Student: The target is a PITH domain-containing protein from Cryptosporidium.

Target sequence: MKNHTSIIDYIQRKSVECLNENSKFPISNALFQSNLETYCSSLDDHELFIRFYFTQPMRLSSISFRLSEEDVKQGYGPKLVKLFVNCEPYSLHDAESEDSTQEIKISKSQLITGEPIELRFVKFQNVSFLQIYVSENHGAEQTRIGRINIYGEQGNYVDITKWKAKDESEHA

Starting minibinder: SSPGSPAAKRRREKLRKLVERLRKIIQKIDKIIAALKAARAAAGGGEVGAEAQEKIERLEKRIEMLQARSKKAREEMQ

Here is the predicted structure of the unmutated complex.
């Protein structure tokens, strides 16, 4: 398993938007808190559409979603999530009709454990803008997310001694 | 792009799935509204009846929004 370093600290907090969130349970509960004492919730139906910029281009390797076991059992967790990178902000209609960068399917066990789900390496090399759309959940009328974590590293890594790029990364 | 391209076919299929999903959500909300109307009628009014009426009105507006999204999706498939 490669290094899984959280890159949440690279999110531009003022850029965070979440369409269809219940304002009493905002997305900041899932992005910026380290435990499951609260959650982000959708309002009247299952849809959530999260988006933000990173402070610099990032290489994304995996993403995880966590939710309390009780809420997972009741079907509140996301099941099908669509990811979009580096495109214009989409509407909820666009999120369903446009091609995504990657679709991920999230099991109940992955929600309980927070097991990272691997992203397609080639597609996530220099991500500046990320949109996360919950297309389906596990059966409840609303979607809840207790924690989102994103793993990766700074993008645009350039070894100033090109011929040794590989070896130098191992000595640091 | 052209109506027969692989990209156009994928988009049309996504729109068809969206229309079907919206139809199912609307059906579920209609059942909730029907149950709320029955509960409102049984309560005869008062605070319980007023709370049910407010929820019914909010859900009816939600259906209108979902129907508009469905109409837009069907128009784009043509």
């Amino acid at each position: 398993m490669k290094n899984h370093t959280s890159i949440i600290d690279y999110i531009q907090r003022k850029s965070v938007e979440c369409l269809n969130e219940n304002s009493k349970f905002p997305i900041s509960n899932a992005l910026f808190q380290s435990n499951l004492e609260t959650y982000c919730s959708s309002l009247d139906d299952h849809e959530l559409f999260i988006r933000f910029y990173f402070t610099q281009p990032m290489r994304l390797s995996s993403i995880s979603f966590r939710l309390s076991e009780e809420d997972v059992k009741q079907g509140y967790g996301p099941k099908l999530v669509k990811l979009f990178v580096n495109c214009e902000p989409y509407s909820l209609h666009d999120a369903e009709s446009e091609d995504s960068t990657q679709e991920i399917k999230i099991s109940k066990s992955q929600l309980i454990t927070g097991e990272p789900i691997e992203l397609r390496f080639v597609k996530f090399q220099n991500v500046s803008f990320l949109q996360i759309y919950v297309s389906e959940n596990h059966g409840a009328e609303q979607t809840r997310i207790g924690r989102i974590n994103i793993y990766g590293e700074q993008g645009n890594y350039v070894d100033i001694t090109k011929w040794k790029a590989k070896d130098e990364s191992e000595h640091a | 792009s052209s109506p027969g391209s692989p990209a156009a076919k994928r988009r049309r299929e996504k729109l068809r799935k969206l229309v079907e999903r919206l139809r199912k959500i609307i059906q579920k909300i209609d059942k909730i509204i029907a149950a709320l109307k029955a509960a409102r009628a049984a309560a005869g009014g008062g605070e319980v009846g007023a709370e049910a009426q407010e929820k019914i009105e909010r859900l009816e507006k939600r259906i209108e929004m979902l129907q508009a999204r469905s109409k837009k999706a069907r128009e784009e498939m043509q």

All structures and outcomes here are computed predictions, with no experimental confirmation.

The first step puts leucine in place of the binder's Arg62, on helix 2. Is predicted binding better, or not?

Tutor: Not better; it's worse. Neither the start nor this variant docks reliably, so contacts cannot explain why. The start remains the current lead.

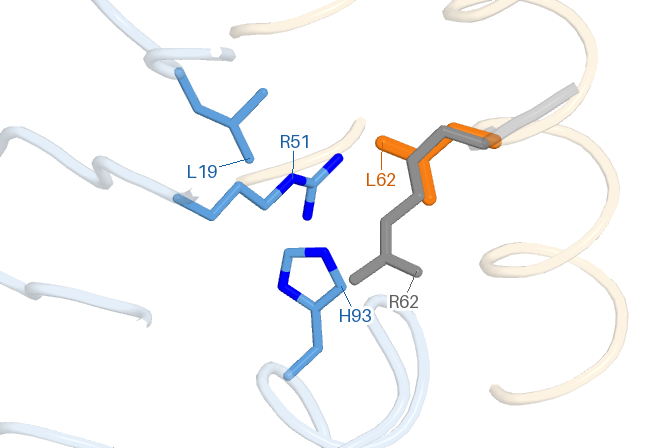
Leucine in place of Arg62, overlaid near target Leu19, Arg51 and His93, with the old side chain gray, the new orange and target residues blue. Only one of the repeated predictions is pictured each time, with dashes for its possible hydrogen bonds; the description keeps to bonds found in a majority of the models.

Student: Next come serine in place of loop residue Pro3, methionine in place of Ile25 on helix 1, and phenylalanine in place of Arg62. How does this variant fare?

Tutor: It is predicted to fare worse. Its placement is also uncertain, and no single mutation can be blamed.

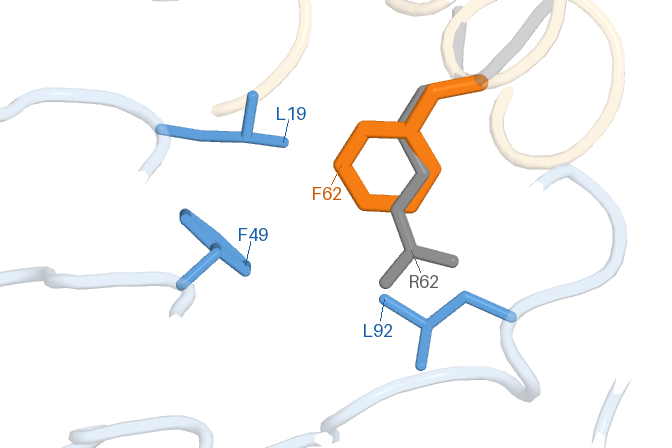
Phenylalanine in place of Arg62, overlaid near target Leu19, Phe49 and Leu92.

Student: Should methionine in place of Ile25, on its own, be avoided?

Tutor: No, it greatly boosts predicted binding and gives us a new lead. The binder now has a defined position, with Met25 against the target's Asp45, His46 and Glu47. Flexible, unbranched methionine probably fits this loop better than isoleucine does.

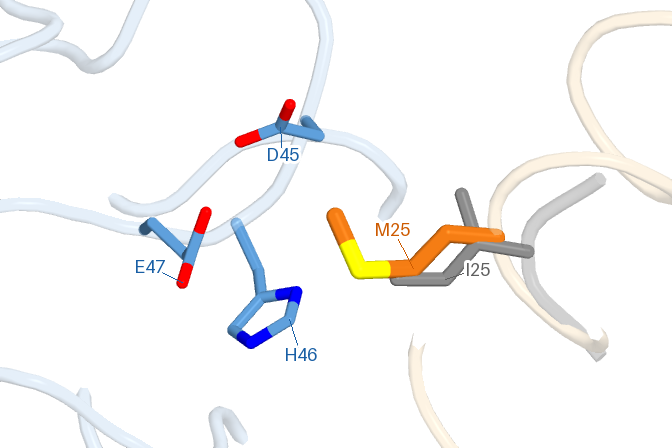
Methionine in place of Ile25, with target Asp45, His46 and Glu47.

Student: Now take lysine in place of Arg10, leucine in place of Arg21 and glutamine in place of Arg69. On helix 1, Arg10 grazes target Asp99, while Arg21 forms salt bridges with target Glu96 and Glu136. On helix 2, Arg69 pairs with target Glu47 and rests on Leu92. Is binding better?

Tutor: No, the prediction is far worse, with no dependable docking. Removing two positive charges that face an acidic surface is a plausible cause, though neither is isolated.

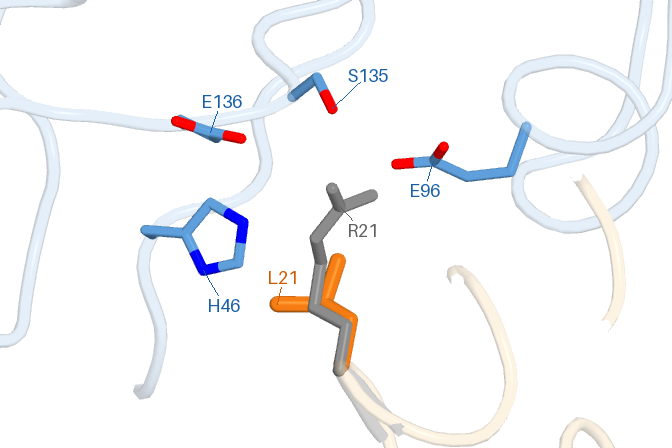
Leucine in place of Arg21, overlaid near target His46, Glu96, Ser135 and Glu136.

Student: Arg11, on helix 1, only brushes target Ser97 and Glu98. How does tyrosine in its place compare with the current lead?

Tutor: It fares worse in the prediction. The ring lies against target Ser97, but that may not repay the loss of a positive charge near Glu98.

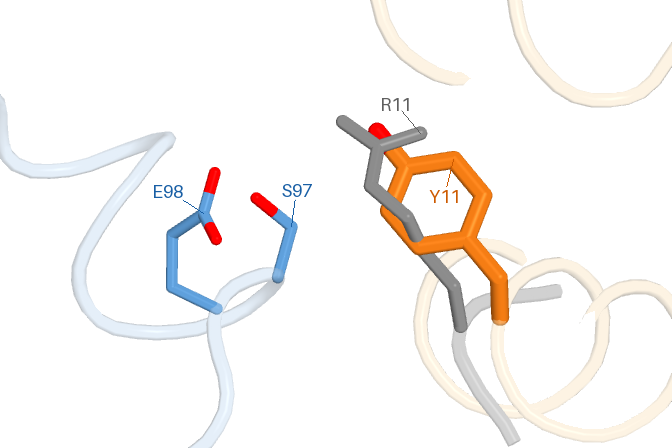
Tyrosine in place of Arg11, with target Ser97 and Glu98.

Student: On helix 1, Lys14 pairs with target Asp99 and Leu18 leans on target Glu96. On helix 2, Arg62 bridges to target Asp45 and Glu47. Should I avoid combining phenylalanine in place of Lys14, glutamine in place of Leu18 and glycine in place of Arg62?

Tutor: Yes, expected binding drops sharply and the placement becomes uncertain. Lost salt bridges, altered packing and a helix loosened by glycine could all contribute.

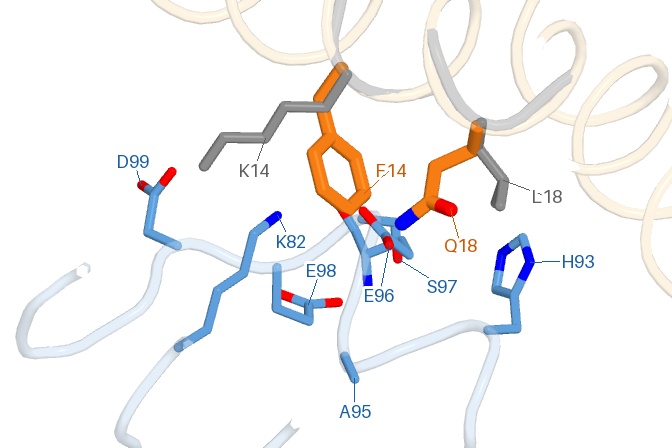
Phenylalanine in place of Lys14 and glutamine in place of Leu18, overlaid near target Lys82, Glu96, Ser97 and Asp99.

Student: Glu76, on helix 2, hydrogen-bonds to target His93. Does leucine in its place improve binding?

Tutor: No, it is predicted to be far worse, and no reliable complex emerges. Leucine cannot make that hydrogen bond, which may help position this end of the helix.

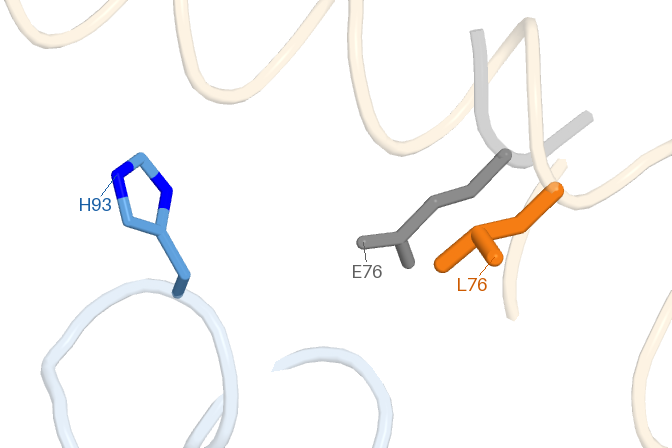
Leucine in place of Glu76, with target His93.

Student: One turn away, Lys72 rests against the same target histidine. How does leucine in place of Lys72 fare?

Tutor: Modelled binding is worse. Leucine still touches target His93, so the contacts don't explain the drop.

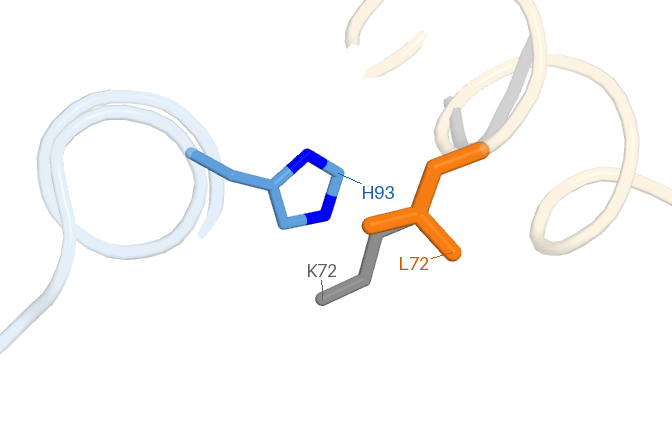
Leucine in place of Lys72, with target His93.

Student: Should lysine in place of Arg21, the partner of target Glu96 and Glu136, be avoided?

Tutor: No, it improves predicted binding and joins Met25 in the current lead. Lys21 forms salt bridges with target Glu47 and Glu96, lies against Glu47, and hydrogen-bonds to Tyr133 and the backbone of Ser135. Its compact charged tip may fit among these groups better than arginine's broad one.

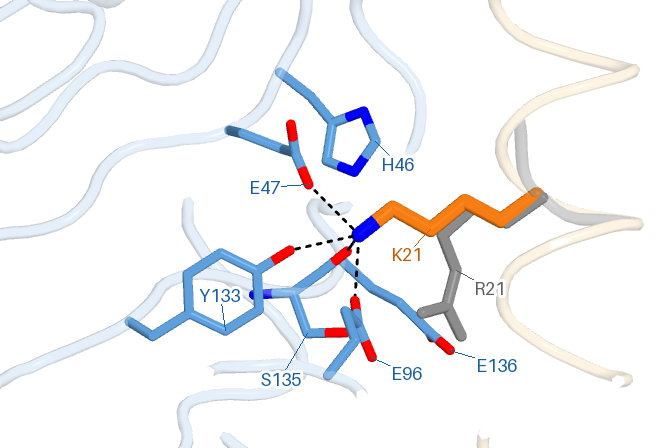
Lysine in place of Arg21, with target Glu47, Glu96, Tyr133, Ser135 and Glu136.

Student: The next step combines glutamine in place of Arg11, glycine in place of Lys72 and alanine in place of Glu76. Arg11 now pairs with target Glu98, and the other two contact target His93. Is binding better, or not?

Tutor: It's computed to be far worse, without a trustworthy docking position. Weakening contacts on both helices probably costs too much, though the shares can't be separated.

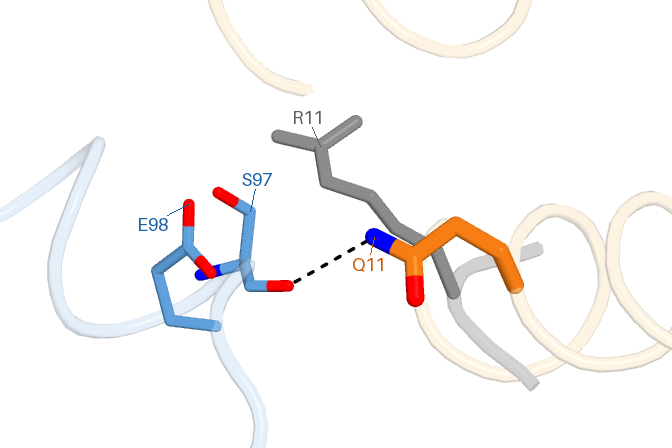
Glutamine in place of Arg11, with target Ser97 and Glu98.

Student: Leu22, on helix 1, has no consistent target contact. How does histidine in its place compare?

Tutor: About equally in the prediction, so the current lead stands. His22 touches and hydrogen-bonds to target Glu96, and binder Arg11 and Lys14 bond to the backbone of target Ser97. However, binder Arg10 and Lys21 lose their salt bridges, and Lys14 nears the target's like-charged Lys82. Gains and losses seem to cancel.

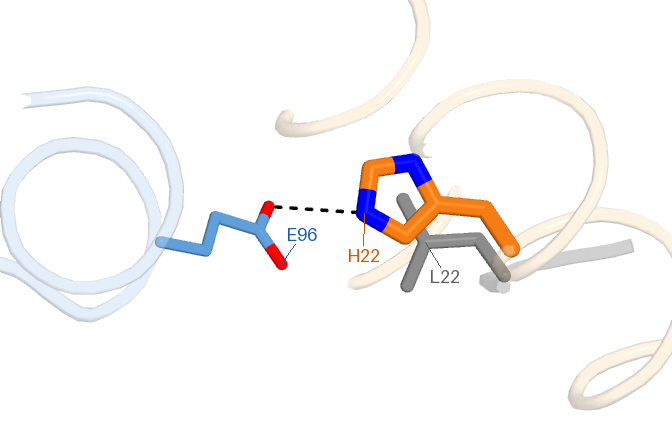
Histidine in place of Leu22, with target Glu96.

Student: Ile29, farther along helix 1, also lacks a steady partner. Should lysine in its place be avoided?

Tutor: Not necessarily; it's predicted to be neutral, and the current lead stays. Lys29 lies against target Asp44 and bonds to its backbone, but binder Met25 loses contact with target Glu47, perhaps offsetting the gain.

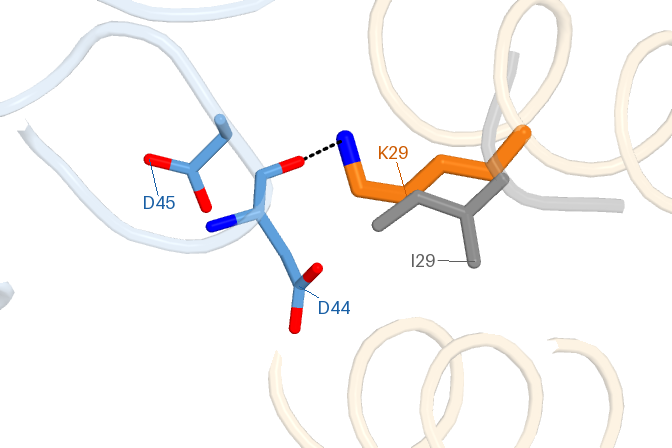
Lysine in place of Ile29, with target Asp44 and Asp45.

Student: Is binding better with threonine in place of Arg11, which bridges to target Glu98?

Tutor: No, it's expected to be worse. Threonine makes no lasting target contact, although binder Lys21 gains packing against target Glu96. Together with the tyrosine result, this suggests that position 11 benefits from a long, positive side chain.

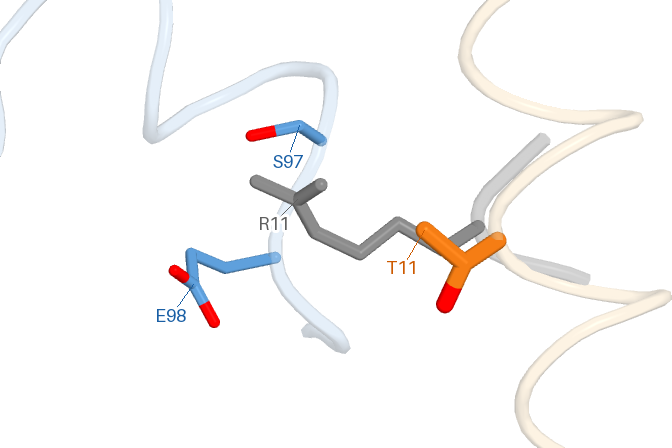
Threonine in place of Arg11, with target Ser97 and Glu98.

Student: With Lys21 in the binder, Lys72 still rests on target His93. How does leucine in place of Lys72 fare here?

Tutor: Again it is predicted to fare worse. The histidine contact persists, and binder Arg11 even gains a bond to the backbone of target Ser97. The contacts offer no explanation, but lysine's charge may suit this acidic target.

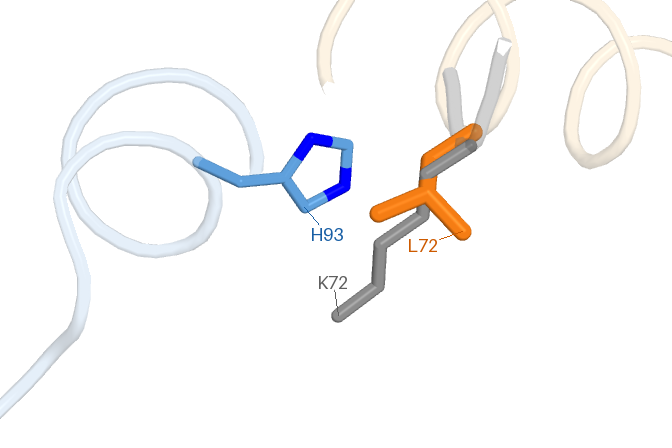
Leucine in place of Lys72, beside target His93.

Student: Should I avoid threonine in place of Glu76, the hydrogen-bond partner of target His93?

Tutor: Yes, predicted binding falls steeply. Threonine finds no steady partner. Since leucine also does badly, the position seems to need both glutamate's reach and its polar, charged tip.

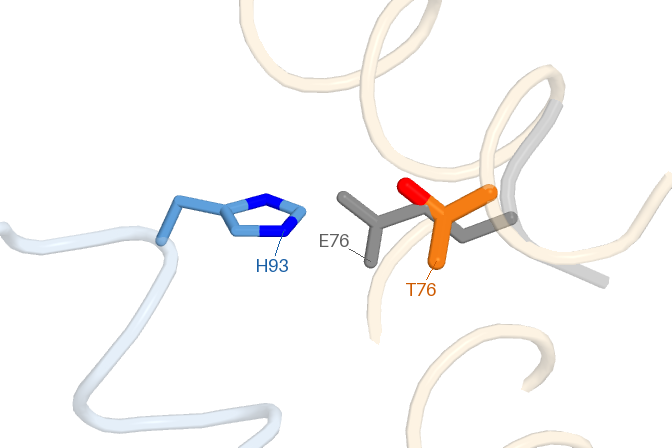
Threonine in place of Glu76, with target His93.

Student: Now take histidine in place of Leu22, lysine in place of Ile29 and histidine in place of Ala73. Leu22 and Ile29 have no regular partners, while Ala73, on helix 2, just grazes target His93. Is binding better, or not?

Tutor: Better, yes, by prediction, and all three are kept. His22 hydrogen-bonds to target Glu96, and Lys29 forms a salt bridge with target Asp45. His73 nestles against target His93 and Glu96, hydrogen-bonding to the latter. Binder Arg11, Lys14 and Leu18 gain contacts with target Ser97, while binder Arg10 and Lys21 lose their salt bridges. The first two mutations are neutral singly, so His73 may tip the balance, but it is never tested alone.

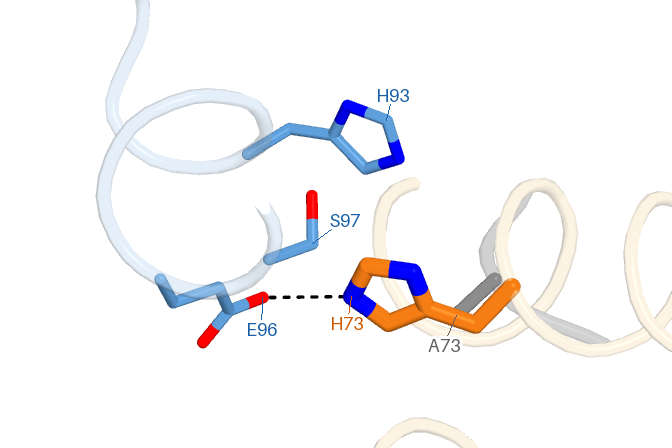
Histidine in place of Ala73, with target His93, Glu96 and Ser97.

Student: Which design ranks best overall?

Tutor: This one, carrying Lys21, His22, Met25, Lys29 and His73. It is predicted to bind far better than the start, with a confidently modelled interface.

Final sequence: SSPGSPAAKRRREKLRKLVEKHRKMIQKKDKIIAALKAARAAAGGGEVGAEAQEKIERLEKRIEMLQARSKKHREEMQ

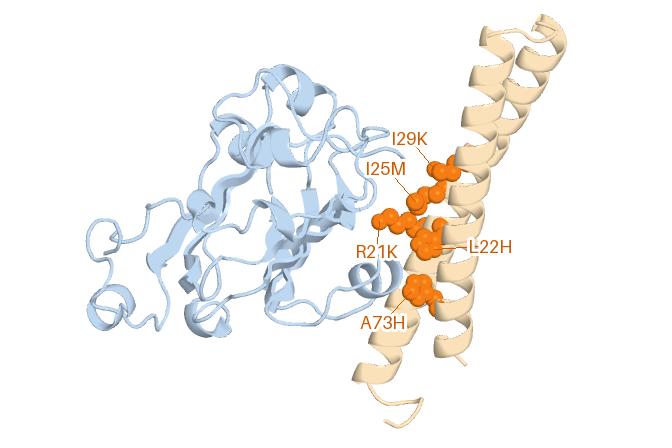
The final complex, with the target pale blue, the binder pale orange and side chains that differ from the start as orange spheres.

Student: So what does this target want from a binder?

Tutor: The predictions favor two helices presenting long, positive side chains to an acidic surface. Binder Lys14, Lys28 and Lys29 pair with target Asp99, Glu141 and Asp45, respectively. Binder Arg58, Arg62 and Arg69 together cover target Asp44, Asp45, Glu47 and Glu96, while binder Leu18 and Met65 add packing at target Glu96 and Leu92.

Single mutations give the clearest evidence. They favor flexible methionine at binder position 25, against target Asp45 and His46, and lysine at 21, which ends up bonded to target His46 and the Ser135 backbone. Histidines at binder positions 22 and 73, both bonding to target Glu96, are favored as a set with lysine at 29.

The predictions also favor keeping the binder's Arg11, Lys72 and especially Glu76, although its bond to target His93 is not among the final contacts. Avoid uncharged replacements at those positions, and avoid stripping away several salt bridges at once.